# Reading a nanobody's interface with a blue copper protein

The target was a blue (type 1) copper domain-containing protein, possibly just one domain of it.

Target sequence: MKKTAFALALVAASALSSQALASGSHAGGHDKVSVGEPGDKNKSTQTIRVTMKETDDGKMIFTPAIIKVRQGQTVHFAIKNAGELAHEFVLDDKATIQEHKVTMEKFPDMEHDDPNAIRLEPGKFGDIYWTFTNDGTFEFACLVPGHYDAGMHGPLDVVKK

The binder was a 118-residue nanobody, numbered here sequentially along its chain rather than by an antibody scheme.

Starting sequence: QVQLVESGGGLVQPGGSLRLSCAASGFTFDDYVMNWYRQVPGQGLEWVTSITHKKFTFYADSVKGRFTVSRDNPKSTVSLQMNSLKPEDTGVYYCMAIDKTSISIYHWGQGTQVTVSS

Computed backbone of the complex, before any changes:
Amino acid sequence: MKKTAFALALVAASALSSQALASGSHAGGHDKVSVGEPGDKNKSTQTIRVTMKETDDGKMIFTPAIIKVRQGQTVHFAIKNAGELAHEFVLDDKATIQEHKVTMEKFPDMEHDDPNAIRLEPGKFGDIYWTFTNDGTFEFACLVPGHYDAGMHGPLDVVKK
Amino acid sequence: QVQLVESGGGLVQPGGSLRLSCAASGFTFDDYVMNWYRQVPGQGLEWVTSITHKKFTFYADSVKGRFTVSRDNPKSTVSLQMNSLKPEDTGVYYCMAIDKTSISIYHWGQGTQVTVSS
Repeated sequence: MKKTAFALALVAASALSSQALASGSHAGGHDKVSVGEPGDKNKSTQTIRVTMKETDDGKMIFTPAIIKVRQGQTVHFAIKNAGELAHEFVLDDKATIQEHKVTMEKFPDMEHDDPNAIRLEPGKFGDIYWTFTNDGTFEFACLVPGHYDAGMHGPLDVVKK
Repeated sequence: QVQLVESGGGLVQPGGSLRLSCAASGFTFDDYVMNWYRQVPGQGLEWVTSITHKKFTFYADSVKGRFTVSRDNPKSTVSLQMNSLKPEDTGVYYCMAIDKTSISIYHWGQGTQVTVSS
């Protein structure tokens, strides 16, 4: 009984993870470093405080709703879950976020040891140090099942240096 | 033993209505966010709606205004009222429960078939 029907949906989506979130390996030529690379905390030039919460009118939100950073910059994201639900803060390009979202819907207990993501239980804090090597429009999101589709994501703009 | 048992599926004509129910047992229902997902033929698993432990509701754009999720915490049930059904709503509907604070604690039901066909 267990999870048989869900596991079924599965195998095809599982193949997806071999192209994974961590890398640009692969037949499709995906470059998973497009959002940048882990940052040295001693070289951070900006701290962005990110709050994750639910509002009284039933929205799940980040503050700030839009993040803008500069190419070449190392940023400290100081992240707080001020809500009553578990949430994530994930930085990536939109295509990779969509792939991860699908995987999370099937396997919500999947944990990633990725430096561009953090999962926080209510009341917890965390930190991401990230160096943005490529300019462009990326995304930050919560990929707890249902949260992205309910609107919990925002643009991450990396401006040319 | 944790169980989620969906019911209420069936065959209905376009424009019709169905009400799905999911009966839960074996866990503290009030501590869970309850979700409905559907597996559409030839497509992946699709999120439909969620209802939190505080009864806040969220809906996929494709079902907003037509579907209504509700929960009866004393009876440990979640329901999905589906109105104005379309052929695109055809699929297997799954009830899914996630602990509100630890998403590694989750449960899936067995699914119930909904077929919308003229």

The site on the target spanned a strand region around Gly58, loops carrying Glu84, Pro108, Asp109 and Pro145, and short helical stretches. All structures and binding effects here are model predictions, not experimental findings. Each mutant was built on, and compared with, the current lead, initially the starting sequence.

## The CDR2 edge and the CDR3 flank

With Lys54Gly + Thr57Pro, the predicted verdict was impaired binding. Binder Lys54 had packed against target Glu84 and formed a salt bridge with it, whereas glycine made no steady contact. Position 57 only grazed target Gly58 either way, so the missing charge pair was the likelier cause.

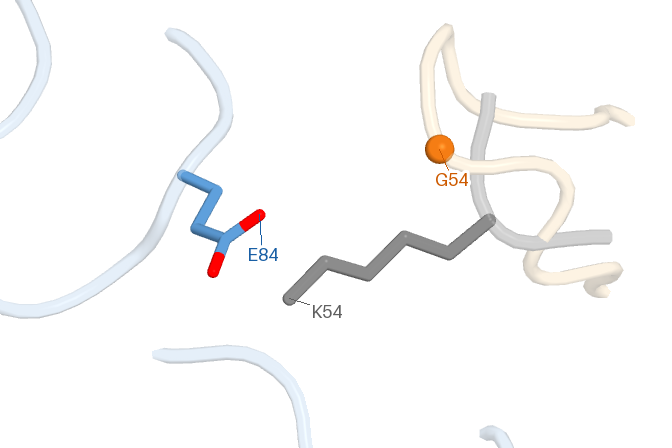
Lys54Gly near target Glu84, with the old side chain gray, the new one orange and target residues blue. The close-ups each come from a single predicted structure, whose polar contacts are dashed; the description keeps to bonds found in a majority of the models.

Val33Ile + Tyr106Asn had far lower predicted affinity. In CDR1, isoleucine gained packing on target Leu85. In CDR3, however, Tyr106 had covered target Pro108 and Asp109 and hydrogen-bonded to the latter, while the smaller asparagine hardly reached Asp109. Losing the ring probably outweighed the gain.

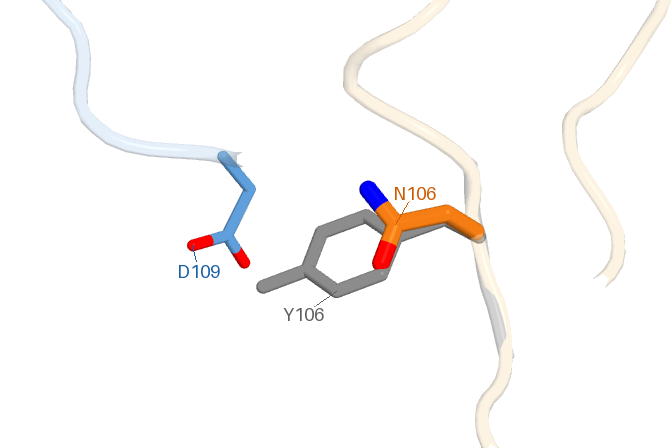
Tyr106Asn near target Asp109, with the old binder laid onto the new pose.

After His53Arg + Phe58Ile + Tyr106Trp, the complex was expected to form much less readily. Arg53 turned a hydrogen bond to target Glu84 into a salt bridge. Ile58 traded target Lys59 and Ala150 for Glu54 and Leu85, and Trp106 left target Asp109 for Val144 and Pro145. The whole pose shifted, obscuring each mutation's share.

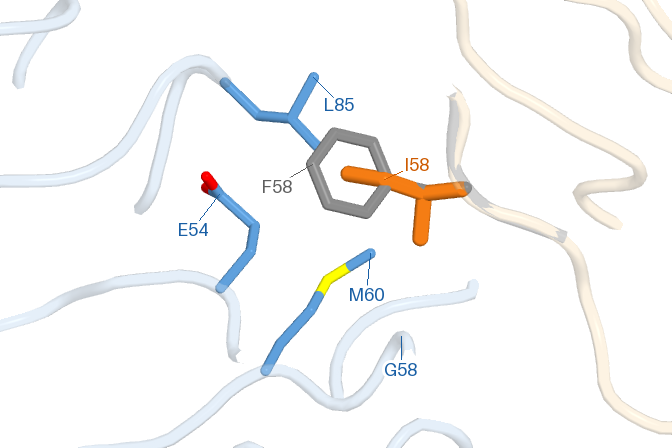
Phe58Ile among target Glu54, Gly58, Met60 and Leu85, with the old binder laid onto the new pose.

According to the prediction, Lys54Glu + Ser102Gly bound far worse than the current lead. The salt bridge with target Glu84 gave way to two neighboring negative charges, and position 102 lost its faint touch on target Glu121. The binder moved, breaking the backbone hydrogen bond from its Lys100 to target Ala86. Repulsion plausibly contributed, as might the flexibility of glycine.

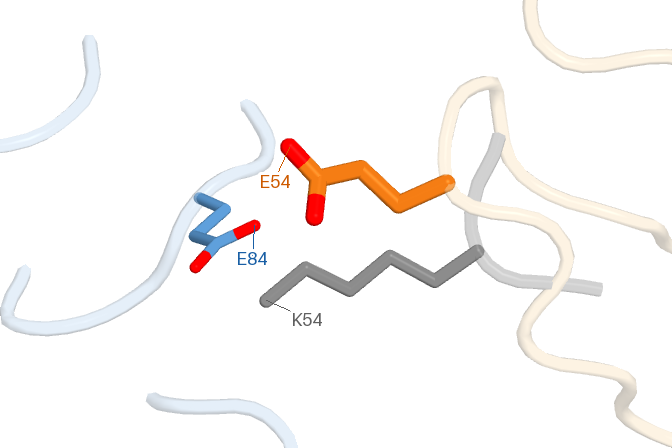
Lys54Glu beside target Glu84.

## The CDR3 tip and the acidic loops

Introducing Lys54Ser + Thr101Gly + Ile103Tyr sharply impaired predicted binding. Serine scarcely reached target Glu84, and Gly101 gave up threonine's packing on target Pro122. Tyr103 met the same target residues as isoleucine, Arg119 and Val144, so its extra bulk found no new partner to offset those losses.

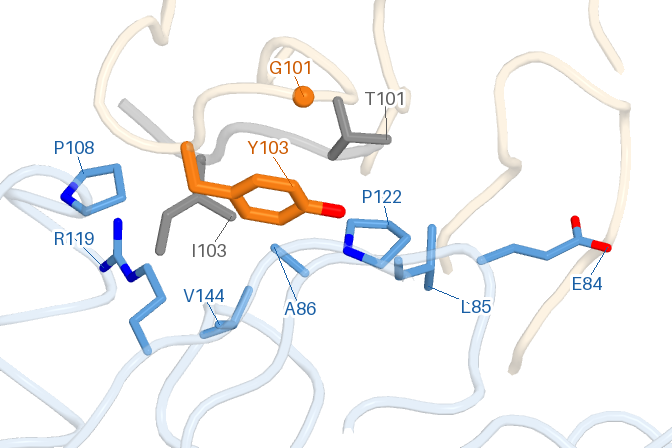
Ile103Tyr and Thr101Gly, with target residues including Arg119, Pro122 and Val144.

For Thr57Tyr + Ser104Arg, computed affinity was much lower. Tyr57 made no steady contact, while Arg104 exchanged serine's packing on target Asp109 for a salt bridge to target Glu111. The pose shifted, but these contacts alone did not explain so large a drop.

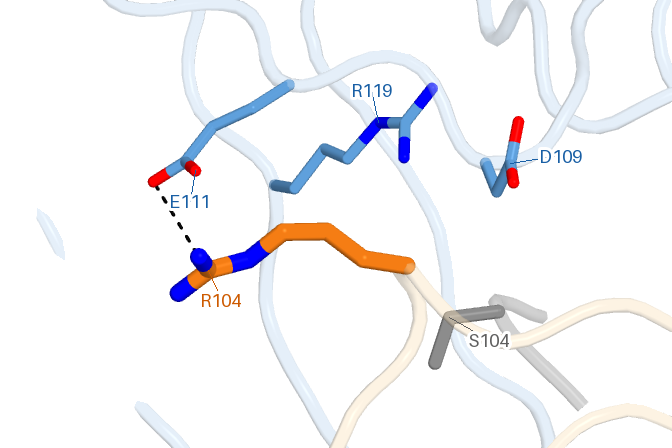
Ser104Arg near target Asp109, Glu111 and Arg119.

With Ser102Gly + Ile103Val, the modelled complex formed far less readily. The shorter valine kept target Arg119 but lost Val144, and Gly102 merely brushed several residues. Binder Lys100 again lost its backbone bond to target Ala86, and Thr101 left target Pro122. Both mutants containing Gly102 showed these losses, suggesting that glycine unsettled the loop.

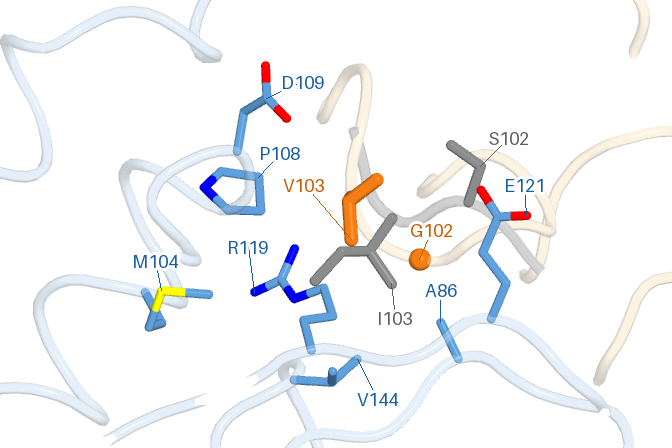
Ile103Val and Ser102Gly, with target residues including Ala86, Arg119, Glu121 and Val144.

Lys54Arg + Lys100Arg + Ser104Arg was predicted to bind better and became the current lead. Arg54 preserved the salt bridge to target Glu84. Arg100 kept the backbone bond to target Ala86 and added a hydrogen bond to the backbone of Glu84, which suits arginine's multiple donors. Arg104 paired with target Glu111, although it sat near the like charge of target Arg119. No single mutation could take the credit.

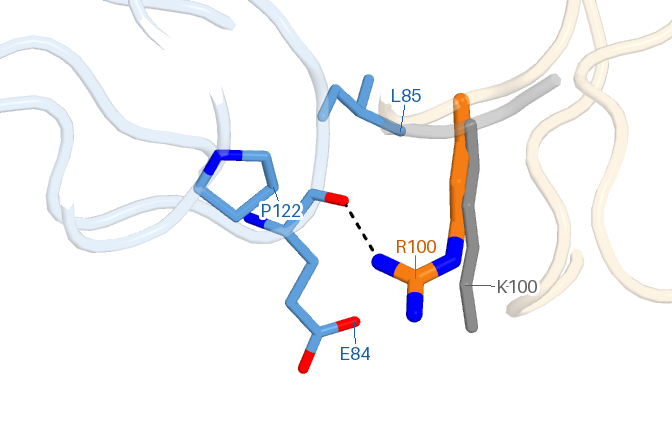
Lys100Arg near target Glu84, Leu85 and Pro122.

The computed verdict on Phe56Leu + Arg104Ser was a further improvement, making this the current lead. Leucine packed on target Gly58 as phenylalanine had, and binder Val33 gained packing on target Leu85. The restored Ser104 still rested on target Asp109, shedding both the Glu111 salt bridge and the proximity to Arg119. That bridge was apparently dispensable, though either mutation could have driven the gain.

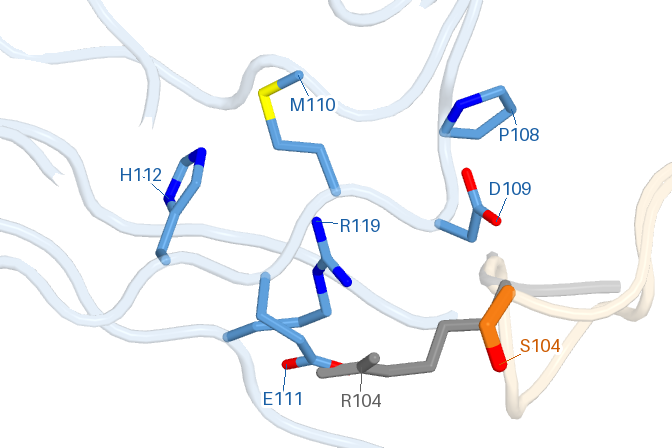
Arg104Ser near target Asp109, Glu111 and Arg119.

## The strand patch and the rim around target Glu84

Leu56Lys + Ile105Arg had far lower predicted affinity. Lys56 abandoned target Gly58 for Glu84, while position 105 made no steady contact before or after. The pose shifted, pulling framework Tyr37 from target Glu105 and Gly146 toward Pro145, and framework Trp47 off target Asp149. Either new charge might have prompted the move.

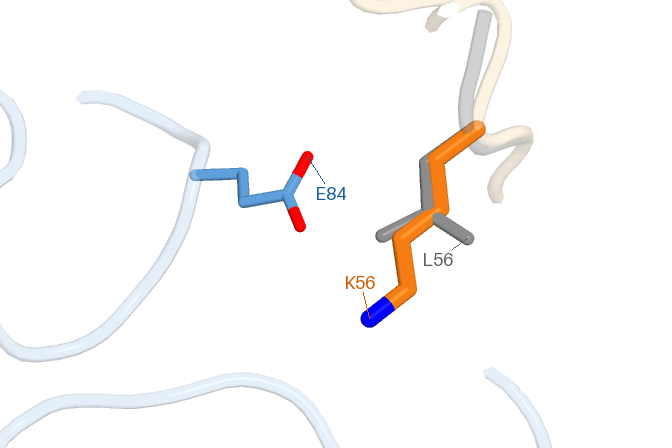
Leu56Lys near target Glu84, with the old binder laid onto the new pose.

Once the binder carried His53Asn + Ser104Pro + Tyr106Val, the complex was expected to form much less readily. Asn53 lost histidine's hydrogen bond and packing with target Glu84. Pro104 moved to target Arg119, and Val106 retained only target Pro108, so neither held Asp109. The pose shifted, consistent with weakened anchors on both sides.

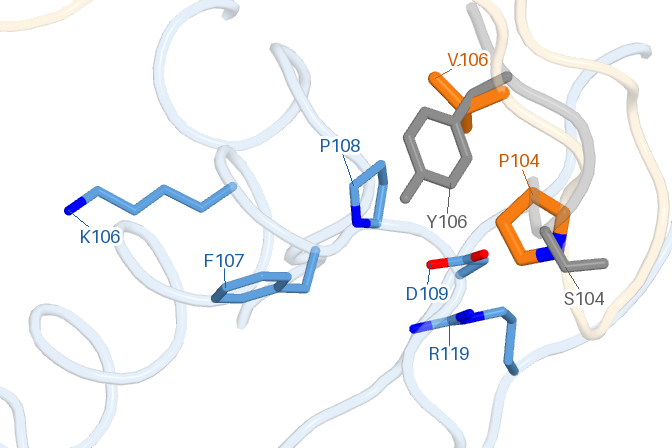
Tyr106Val and Ser104Pro, with target residues including Pro108, Asp109 and Arg119.

The model had Arg54Lys + Arg100Lys binding worse than the current lead. Lys54 still formed a salt bridge with target Glu84, but Lys100 lacked the hydrogen bond to its backbone, and binder His53 lost hold of it too. This double reversal supported the arginines as a pair without separating their contributions.

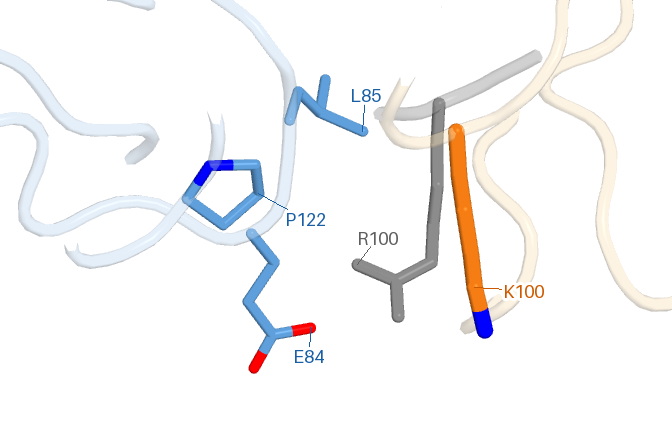
Arg100Lys near target Glu84, Leu85 and Pro122.

## The hydrophobic center and its borders

Introducing Ile98Leu + Ile103Val left predicted binding about unchanged, and the current lead was kept. Leu98 retained target Pro145 but dropped Pro108, while Val103 reached both of isoleucine's partners, target Arg119 and Val144. Modest aliphatic swaps seemed tolerable here, which cast more suspicion on glycine in the earlier Ser102Gly + Ile103Val mutant.

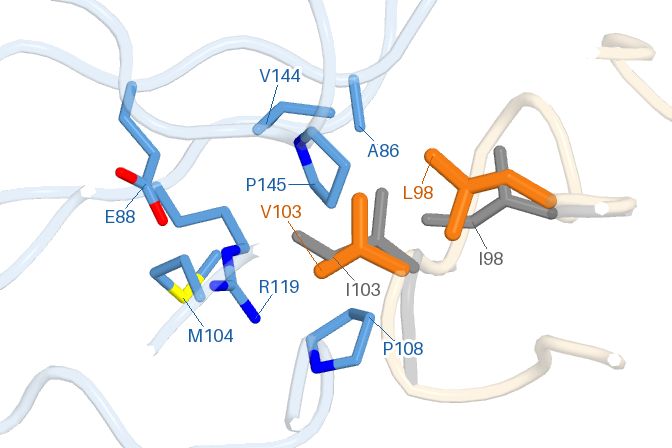
Ile103Val and Ile98Leu, with target residues including Pro108, Arg119, Val144 and Pro145.

For Arg54Lys + Leu56Glu + Arg100Lys, computed affinity was far lower. The lysines repeated their earlier losses around target Glu84, while Glu56 replaced packing on target Gly58 with a negative charge close to target Glu54 and Asp56. The lysines alone had cost less, so the additional damage pointed to Glu56, probably through repulsion.

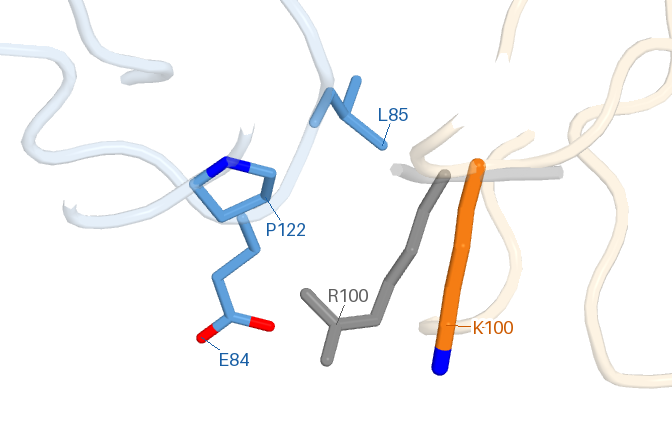
Arg100Lys near target Glu84, Leu85 and Pro122.

With Thr57Lys + Phe58Tyr + Arg100Pro, the modelled complex formed far less readily. Lys57 remained peripheral, and Tyr58 kept phenylalanine's packing on target Gly58, Lys59, Met60 and Ala150. Pro100 preserved the backbone bond to target Ala86 but lost the one from arginine to Glu84, and binder His53 lost its hydrogen bond as well. That thinner network was a plausible cause.

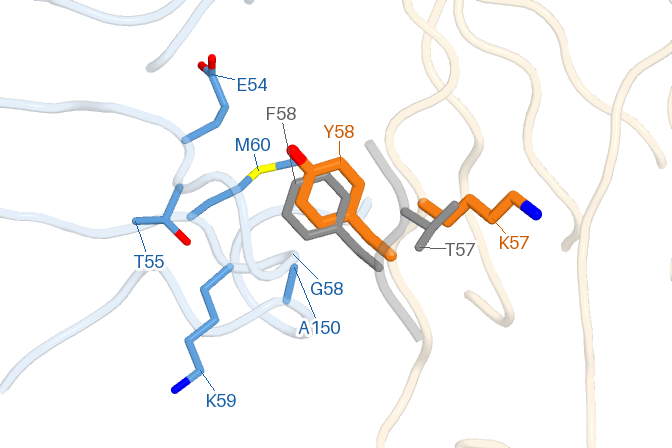
Phe58Tyr and Thr57Lys, with target residues including Gly58, Lys59, Met60 and Ala150.

According to the prediction, Leu56Arg + Ile103Val + Ile105Arg bound far worse. Arg56 left target Gly58 and formed salt bridges with target Glu54 and Glu84, but Val103 slipped off target Arg119 and Val144, and Arg105 found no steady partner. The framework shifted as it had with Leu56Lys + Ile105Arg. Both mutants paired Arg105 with a positive residue at 56, so the cause remained ambiguous.

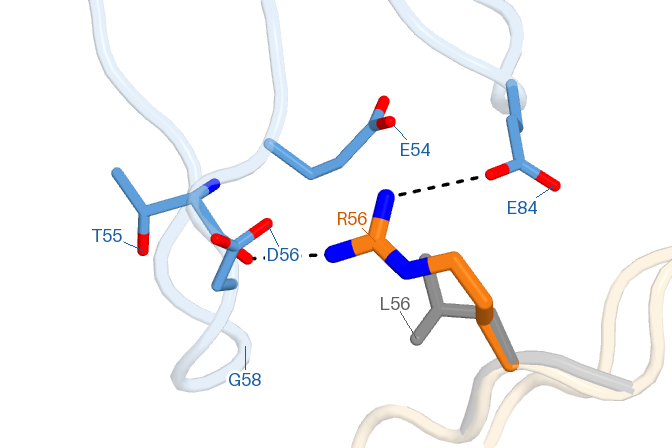
Leu56Arg among target Glu54, Thr55, Asp56, Gly58 and Glu84, with the old binder laid onto the new pose.

The predicted verdict on His53Asn + Arg100Trp + Ser104His was severe impairment. Asn53 again lost target Glu84, and Trp100 packed on target Pro122 in place of arginine's hydrogen bonds to Glu84 and Ala86. His104 left target Asp109 for Glu111 and Arg119. The new contacts apparently could not replace the polar anchors.

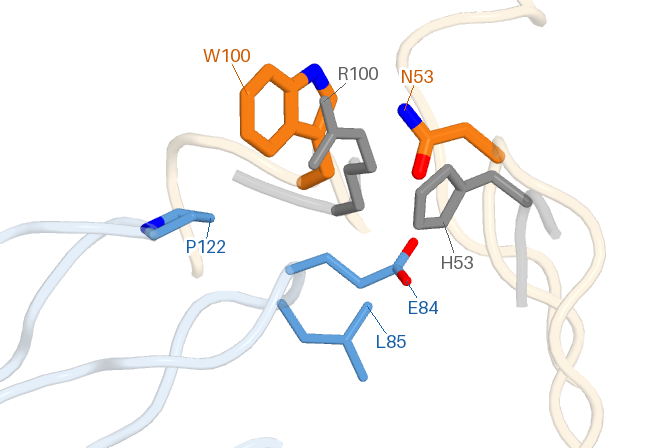
Arg100Trp and His53Asn near target Glu84, Leu85 and Pro122.

## What this target wants from a binder

The best design overall carried Lys54Arg + Phe56Leu + Lys100Arg. It was predicted to bind far better than the start, with a confidently modelled interface.

Final sequence: QVQLVESGGGLVQPGGSLRLSCAASGFTFDDYVMNWYRQVPGQGLEWVTSITHRKLTFYADSVKGRFTVSRDNPKSTVSLQMNSLKPEDTGVYYCMAIDRTSISIYHWGQGTQVTVSS

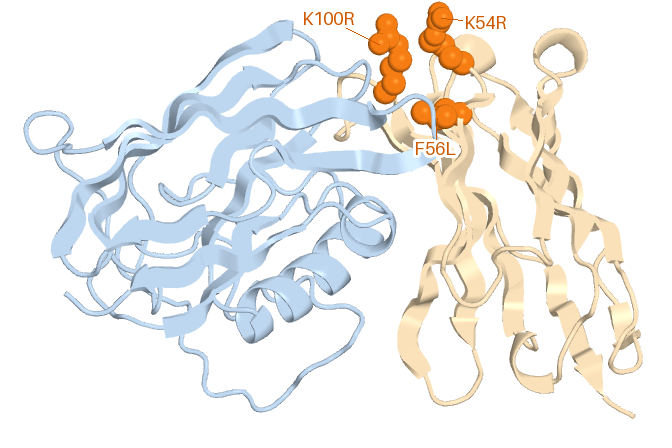
The final complex, target pale blue and binder pale orange, with side chains that differ from the start as orange spheres.

The predictions favored surrounding target Glu84 with hydrogen-bond donors and positive charge: binder His53, Arg54 and Arg100, the last also securing the backbone of target Ala86. They favored leucine at binder position 56 and an aromatic ring at 58 against the strand patch, aliphatic side chains at 98 and 103 against target Pro145 and Val144, and Thr101 on target Pro122. Small Ser104 and aromatic Tyr106 held the target's Pro108–Asp109 loop, while framework Tyr37 and Trp47 supported the pose around target Gly146.

The predictions disfavored mutants with an acidic or very small residue at binder position 54, a charge at 56, glycine at 101 or 102, arginine at 105, or a replacement for His53 or Tyr106, though all of these came with other mutations. New salt bridges were no guarantee: every mutant that shifted the pose was predicted to bind far worse, whatever contacts it gained.